# Editing a nanobody against HapK

The starting design is a nanobody modelled against HapK, a REDY-like protein from Cellvibrionales. Its framework rests on a target helix, while its CDR3 loop reaches between the target's helices and strands.

Starting nanobody: DVQLVESGGGLVQAGGSLRLSCAASGFTVSEYFMYWGRQAPGKGREWVSGIIGAGNLTAYASSVKGRFTISRDNAKNTLYLQMNNLKPEDTALYYCARNEPEYFFGLAAYWGQGTQVTVSS

HapK target: MTTIVVLFNLKDGVDQDEYEQWARTVDIPSVRRLNGCGGFDVLRTQGLLNGSPDAPYSYVELIRVNSMDDFMAAVGAPAAQDVAAQFREFADGATFMVTESIE

The two are predicted to dock like this:
Amino acid sequence: MTTIVVLFNLKDGVDQDEYEQWARTVDIPSVRRLNGCGGFDVLRTQGLLNGSPDAPYSYVELIRVNSMDDFMAAVGAPAAQDVAAQFREFADGATFMVTESIE
Amino acid sequence: DVQLVESGGGLVQAGGSLRLSCAASGFTVSEYFMYWGRQAPGKGREWVSGIIGAGNLTAYASSVKGRFTISRDNAKNTLYLQMNNLKPEDTALYYCARNEPEYFFGLAAYWGQGTQVTVSS
Repeated sequence: MTTIVVLFNLKDGVDQDEYEQWARTVDIPSVRRLNGCGGFDVLRTQGLLNGSPDAPYSYVELIRVNSMDDFMAAVGAPAAQDVAAQFREFADGATFMVTESIE
Repeated sequence: DVQLVESGGGLVQAGGSLRLSCAASGFTVSEYFMYWGRQAPGKGREWVSGIIGAGNLTAYASSVKGRFTISRDNAKNTLYLQMNNLKPEDTALYYCARNEPEYFFGLAAYWGQGTQVTVSS
């Protein structure tokens, strides 16, 4: 099972509520509809488990990919590219990792 | 000075083969997600195939899977697209692209001018 893990913070000056509203209404529905997507979660960090608020990333995305062929073709479409461009306006240099389940 | 220069296009009859090349300069192709796209006359751009990392992960649009093969030669800093069993529907301007490392697939910052592939029936 391939999971794309995205780690990011918001750009300086970005309103957290505005980003989260966009994520709920645009990003999450759009990515979940992409061919090859097996699931998508956007996670807000609440802090480190030891109680410190000093986590390195405020947000984590988990994109479950059940077909990389379909997913890559789907994200190349103009509508998906528009959503990706909007994400870029919120996120401060997101890190994308392609991971494989250890099972 | 990032540059991508495509070559290898031409006129070919249906069922034929072509191999496209994309010579890259200003960066190392093995460090980026690289892909081929195409644009048919009067249509929008279509993602064709991509290659990520050291070449372990490749992906293909359903319309070309089994017929096209993406590869790269790190010593030549060149990306390739081997196109077999070509169909008239494959007629398009083919371009290579480099994705930005910090964004989703398909969001290219750099692309070449393209090489024309025309498949006659």

All structures and changes in binding described here are computed by a model, with nothing measured. Residues are numbered sequentially along each chain, without an antibody numbering scheme.

The binder's Phe33, Trp47 and Ala59 gather around target Met72, and its Tyr60 backbone and Lys65 side chain make polar contacts with target Asp69. In CDR3, Glu102 and Tyr103 meet target Gly93 and Arg88, while Phe104 and Phe105 lie against a hydrophobic patch. Each step edits the binder, starting from the best design so far, and only improvements are carried forward.

1. What do Phe33→Trp in CDR1 and Thr58→Ser in CDR2 do together? Predicted affinity stays about level. The larger ring at 33 trades target Met72 for Val98, one hydrophobic partner for another, while position 58 only grazes target Asp69 either way.

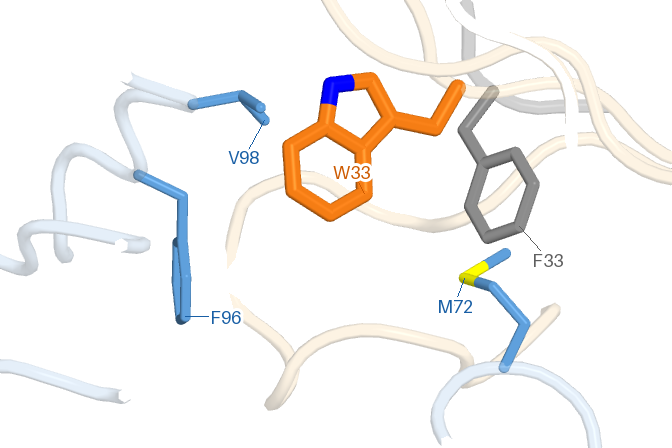
Phe33→Trp is shown with the old side chain gray, the new one orange, and target Met72, Phe96 and Val98 blue. The close-ups each come from a single predicted structure, whose polar contacts are dashed; only those that persist from model to model count as bonds in the text.

2. Does removing a hydroxyl with Tyr103→Phe matter? Computed binding hardly moves. Either ring rests on target Arg88, suggesting that the hydroxyl adds little, although binder Phe33 does slip off target Met72.

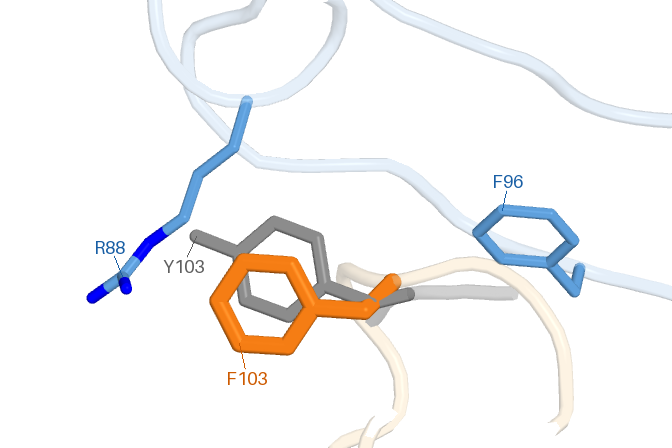
Tyr103→Phe appears beside target Arg88 and Phe96.

3. What happens with Phe104→Pro in CDR3? Predicted affinity increases, and the edit is kept. Phenylalanine touches target Ile63, Phe71, Val75, Ala84 and Phe96, of which proline retains only Phe96. However, binder Tyr103 gains hydrogen bonds to the backbone of target Ala91 and Gly93, and binder Phe105 reaches target Phe96. Proline restricts the backbone and may shape the loop so that its neighbours fit better.

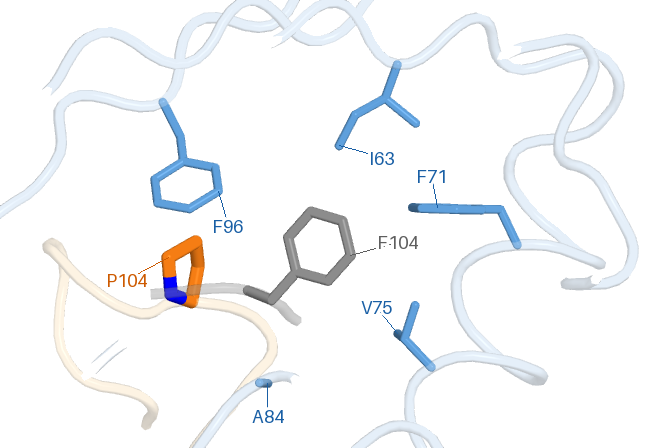
Phe104→Pro is drawn among target Ile63, Phe71, Val75, Ala84 and Phe96.

4. How does the design fare with Ala59→Leu and Tyr103→Ile? By the model it is far less likely to bind, and it cannot be placed reliably. Leucine may crowd target Met68 and Met72, where alanine fits. Isoleucine lacks the flat ring that lies on target Arg88. Either edit could be responsible.

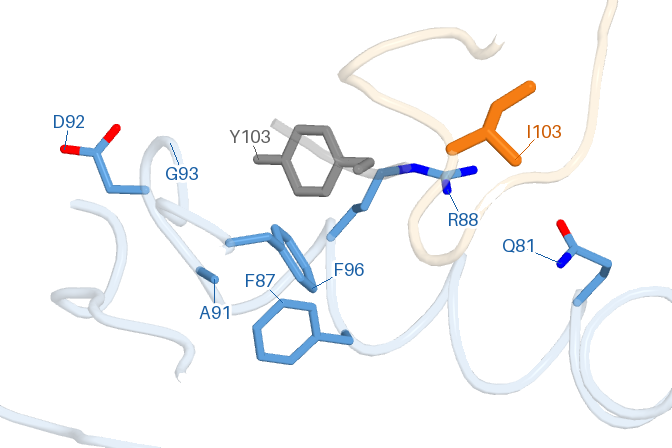
Tyr103→Ile is shown near target Phe87, Arg88, Ala91 and Gly93.

5. What about Ile52→Trp in CDR2 with Glu102→Asp? Computed binding is much the same. Position 52 keeps target Met72 but loses Met68, while Asp102 adds a salt bridge to target Arg88 and contact with Ala94. Binder Gly106 and Leu107 gain contacts, but Tyr103 loses its hydrogen bonds and Phe105 leaves target Phe71. The gains and losses may cancel.

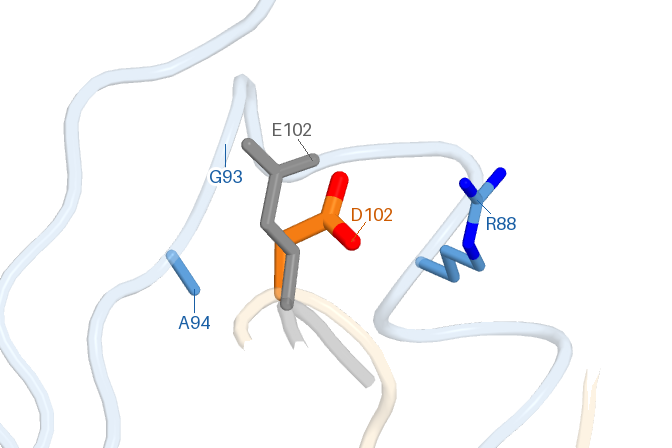
Glu102→Asp appears with target Arg88, Gly93 and Ala94.

6. What follows from moving a ring along CDR3 with Phe105→Gln and Gly106→Phe? Computed binding goes down. Phe105 nestles among target Ile4, Phe71, Met72, Val75 and Phe96, whereas polar glutamine keeps only Val75 and loses the backbone hydrogen bond to target Gln81. The new Phe106 reaches target Met72 as binder Ile52 leaves it. Poorer hydrophobic packing is a plausible cause, though the edits are not separated.

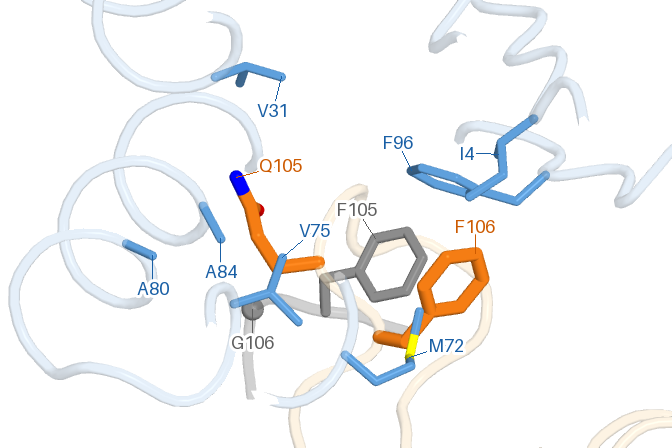
Phe105→Gln and Gly106→Phe are drawn near target Ile4, Met72, Val75 and Phe96.

7. And Phe105→Met on its own? Predicted affinity holds steady. Methionine covers the same hydrophobic residues, so an aromatic ring seems unnecessary here. The hydrogen bond to target Gln81 disappears, while binder Leu107 picks up target Ala85.

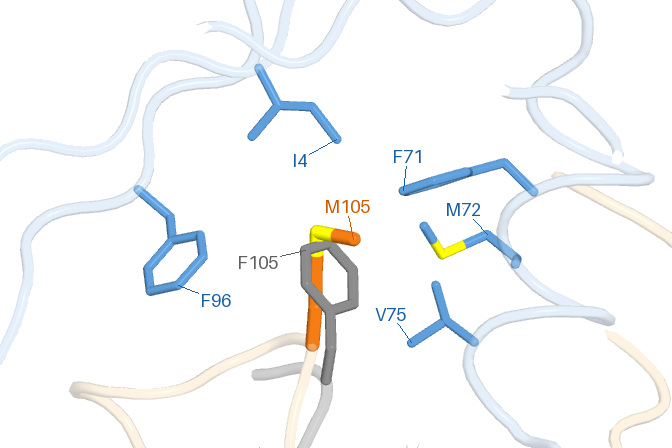
Phe105→Met is shown among target Ile4, Phe71, Met72, Val75 and Phe96.

8. What does Ala59→Arg do in CDR2? Predicted affinity decreases sharply, leaving no trustworthy bound arrangement. Alanine sits against target Met68 and Met72, a spot probably too tight or too nonpolar for a long, charged side chain.

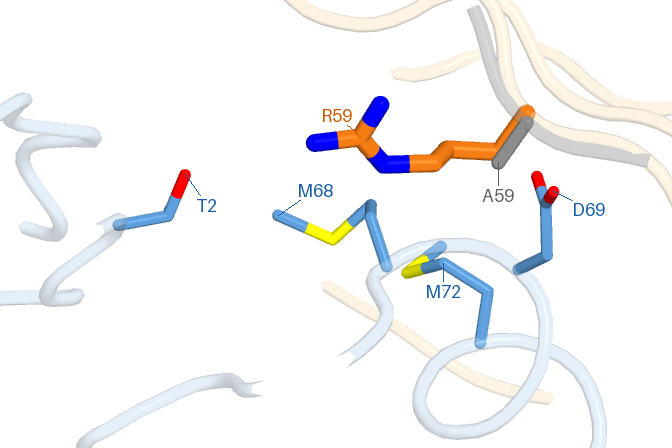
Ala59→Arg is laid onto the earlier design's pose, beside target Met68, Asp69 and Met72.

9. How does nearby Leu57→Phe fare? The design is less likely to bind, by the model. Both side chains touch target Val98, so the contacts do not explain the decline.

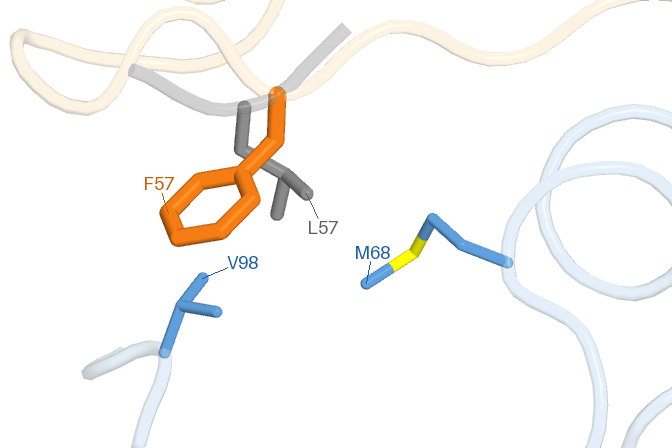
Leu57→Phe appears beside target Met68 and Val98.

10. What comes of Val29→Ile in CDR1 and Asn99→Glu in CDR3? Computed binding is essentially unchanged. Neither position has a lasting target contact before or after, which may be why, although binder Ile52 loses touch with target Met72.

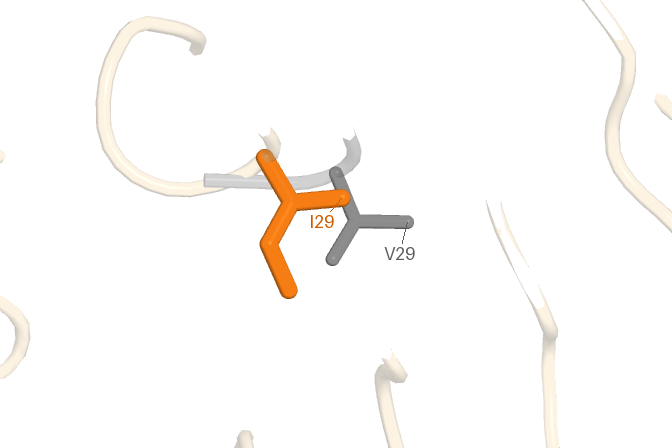
Val29→Ile is shown with no target residue close enough to draw.

11. What is the effect of Glu100→Asp and Leu107→Glu in CDR3? Computed binding goes up, and both edits join Pro104 in the best design so far. Glu100 has no stable target partner, but the shorter aspartate forms a salt bridge with target Arg88. Where Leu107 merely brushes target Gln81, Glu107 makes a backbone hydrogen bond to it. Binder Glu102 also bonds backbone to backbone with target Ala94, and binder Tyr103 settles against target Gly93. The credit cannot be assigned to either edit alone.

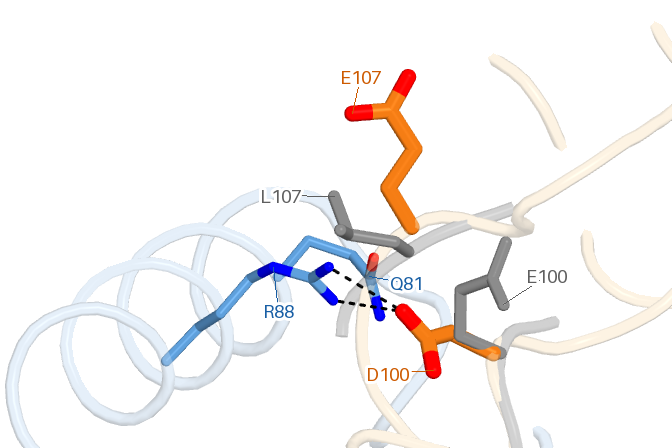
Glu100→Asp and Leu107→Glu are drawn with target Gln81 and Arg88.

12. What if Pro104→Phe now restores the original ring? Predicted affinity decreases steeply. The ring adds target Val75 and Ala84, and binder Glu107 replaces Asp100 as the salt-bridge partner of target Arg88. Binder Glu102 loses its bond to target Ala94, and binder Ala59 parts from target Met72. Local packing seems to come at the expense of the wider fit.

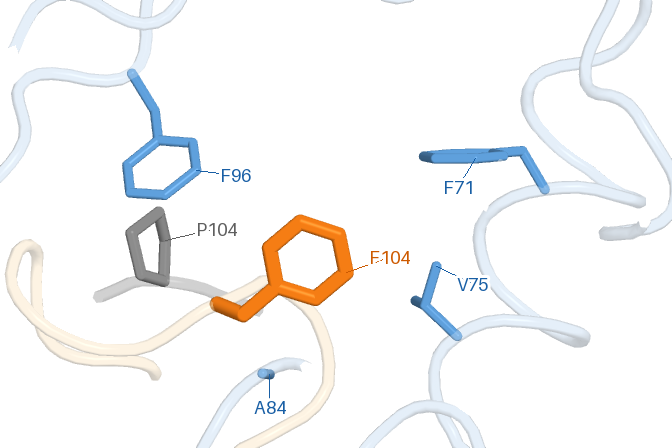
Pro104→Phe is shown near target Phe71, Val75, Ala84 and Phe96.

13. How does Pro104→Trp compare with the best design so far? Computed binding goes down. Tryptophan spreads over target Ile63, Phe71, Val75, Ala84 and Phe96, the nanobody shifts, and its Phe105 reaches target Val98. The salt-bridge swap and losses of step 12 recur. Since this larger ring costs less than phenylalanine, proline's advantage probably involves backbone shape as well as size.

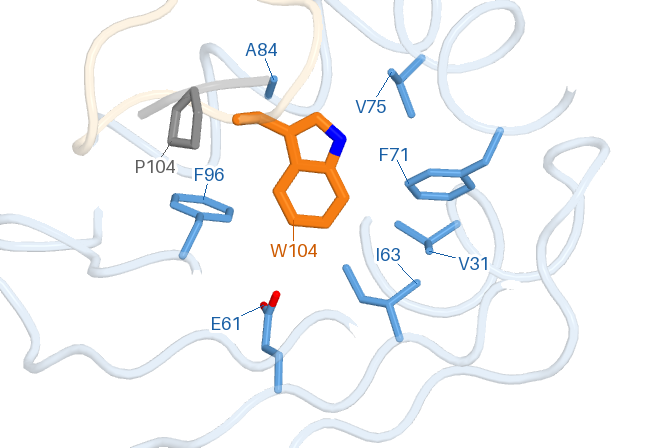
Pro104→Trp appears among target Ile63, Phe71, Val75, Ala84 and Phe96.

14. Where do Tyr103→Ala and Gly106→Pro lead? The model makes this design much less likely to bind. Alanine keeps target Arg88 but gives up Phe87 and the hydrogen bonds to Ala91 and Gly93. Binder Pro106 and Phe105 gain target Val75, yet Phe105 loses target Gln81 and Phe96, and binder Glu102 loses its backbone bond. The missing ring, the stiffened loop or both may be responsible.

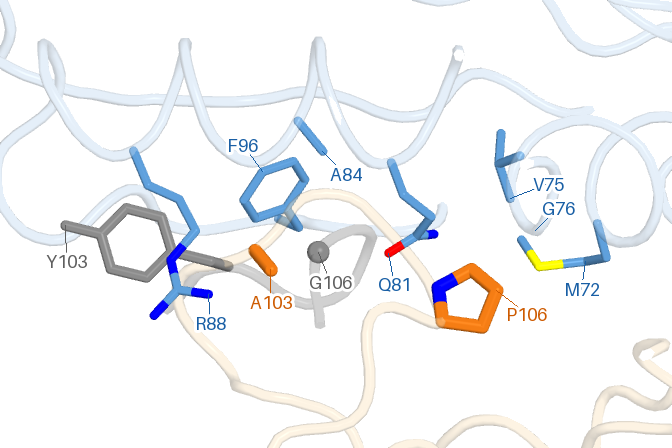
Tyr103→Ala and Gly106→Pro are drawn near target Val75, Gln81, Arg88 and Phe96.

15. Does adding a hydroxyl with Phe33→Tyr matter? Predicted affinity increases, and Tyr33 is carried forward. Both rings lean on target Met72 and no new hydrogen bond to the target appears, so the contacts leave this gain unexplained.

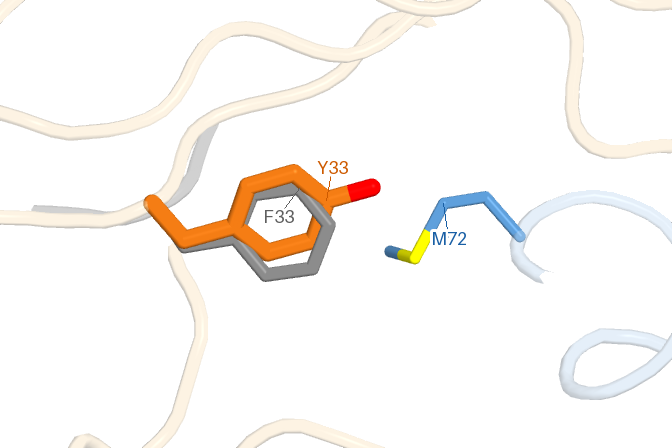
Phe33→Tyr is shown beside target Met72.

16. What happens with Phe105→Asn? Computed binding drops a long way, and the model finds no dependable placement. A short, polar amide is probably a poor substitute for the ring against target Ile4, Phe71, Met72 and Phe96, which fits the tolerance of nonpolar methionine in step 7.

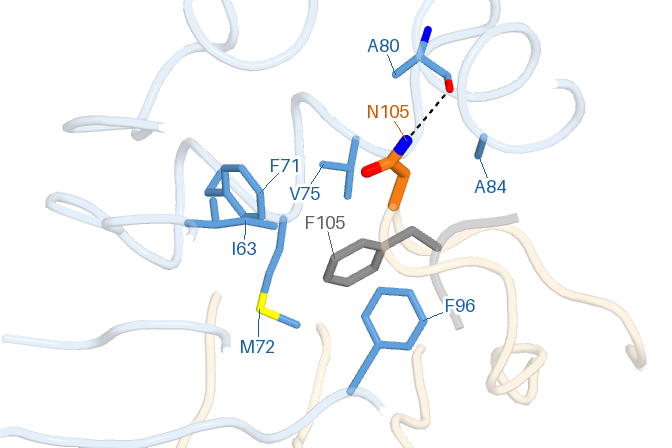
Phe105→Asn appears near target Phe71, Met72, Val75 and Phe96.

17. What do Glu102→Asp and Tyr103→Phe do together? Predicted affinity is about the same, so neither is kept. Aspartate preserves the backbone bond to target Ala94. Phenylalanine loses the hydroxyl's hydrogen bonds but still covers target Phe87, Arg88, Ala91 and Gly93, while binder Phe105 gains target Val75. As in step 2, the ring at 103 seems to matter more than its hydroxyl.

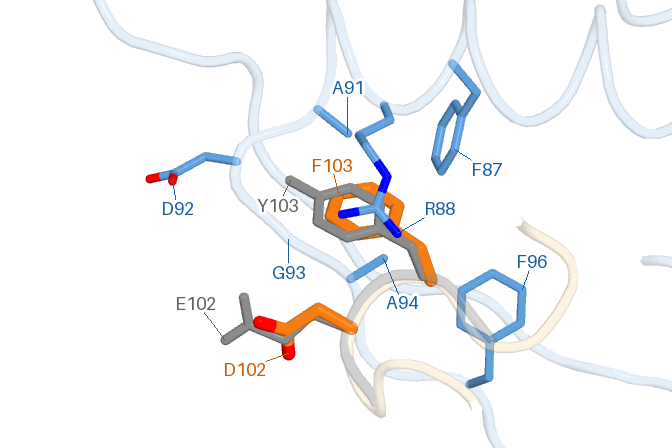
Glu102→Asp and Tyr103→Phe are drawn with target Phe87, Arg88, Ala91, Gly93 and Ala94.

The best design overall comes from step 15 and carries Phe33→Tyr, Glu100→Asp, Phe104→Pro and Leu107→Glu. By the model it is far more likely to bind than the starting design, though confidence in its predicted interface is moderate.

Final nanobody: DVQLVESGGGLVQAGGSLRLSCAASGFTVSEYYMYWGRQAPGKGREWVSGIIGAGNLTAYASSVKGRFTISRDNAKNTLYLQMNNLKPEDTALYYCARNDPEYPFGEAAYWGQGTQVTVSS

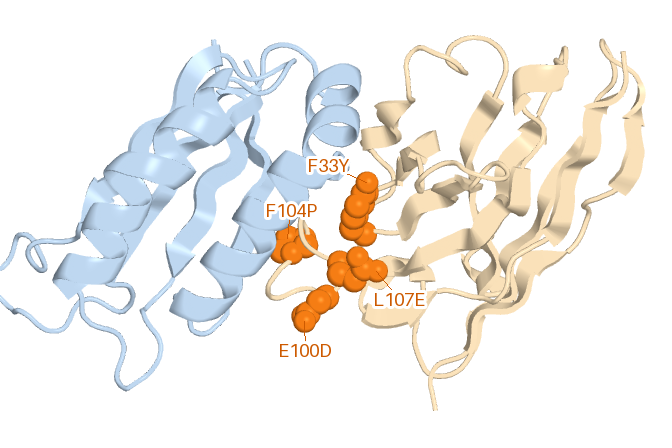
The whole final complex shows the target in pale blue and the binder in pale orange, with side chains that differ from the start as orange spheres.

Against HapK, the predictions favor a hydrophobic side chain at binder position 105, phenylalanine or methionine, facing target Ile4, Phe71, Met72 and Phe96. They favor proline at 104 and appear to prefer an aromatic ring at 103, beside target Phe87 and Arg88. Binder Asp100 and Glu107, favored as a pair, add a salt bridge to target Arg88 and a backbone hydrogen bond to target Gln81, while either acidic residue serves at 102.

Outside CDR3, the predictions favor binder Tyr33 and a small Ala59 against target Met72, with Leu57 on target Val98. The binder's Trp47, Tyr60 and Lys65 keep their contacts, but no edit tests them. The changes to avoid, by the model, are polar amides at 105, large rings at 104, arginine at 59 and phenylalanine at 57. Leucine at 59, losing the ring at 103 and replacing Gly106 also look risky, though each appears only in a paired edit.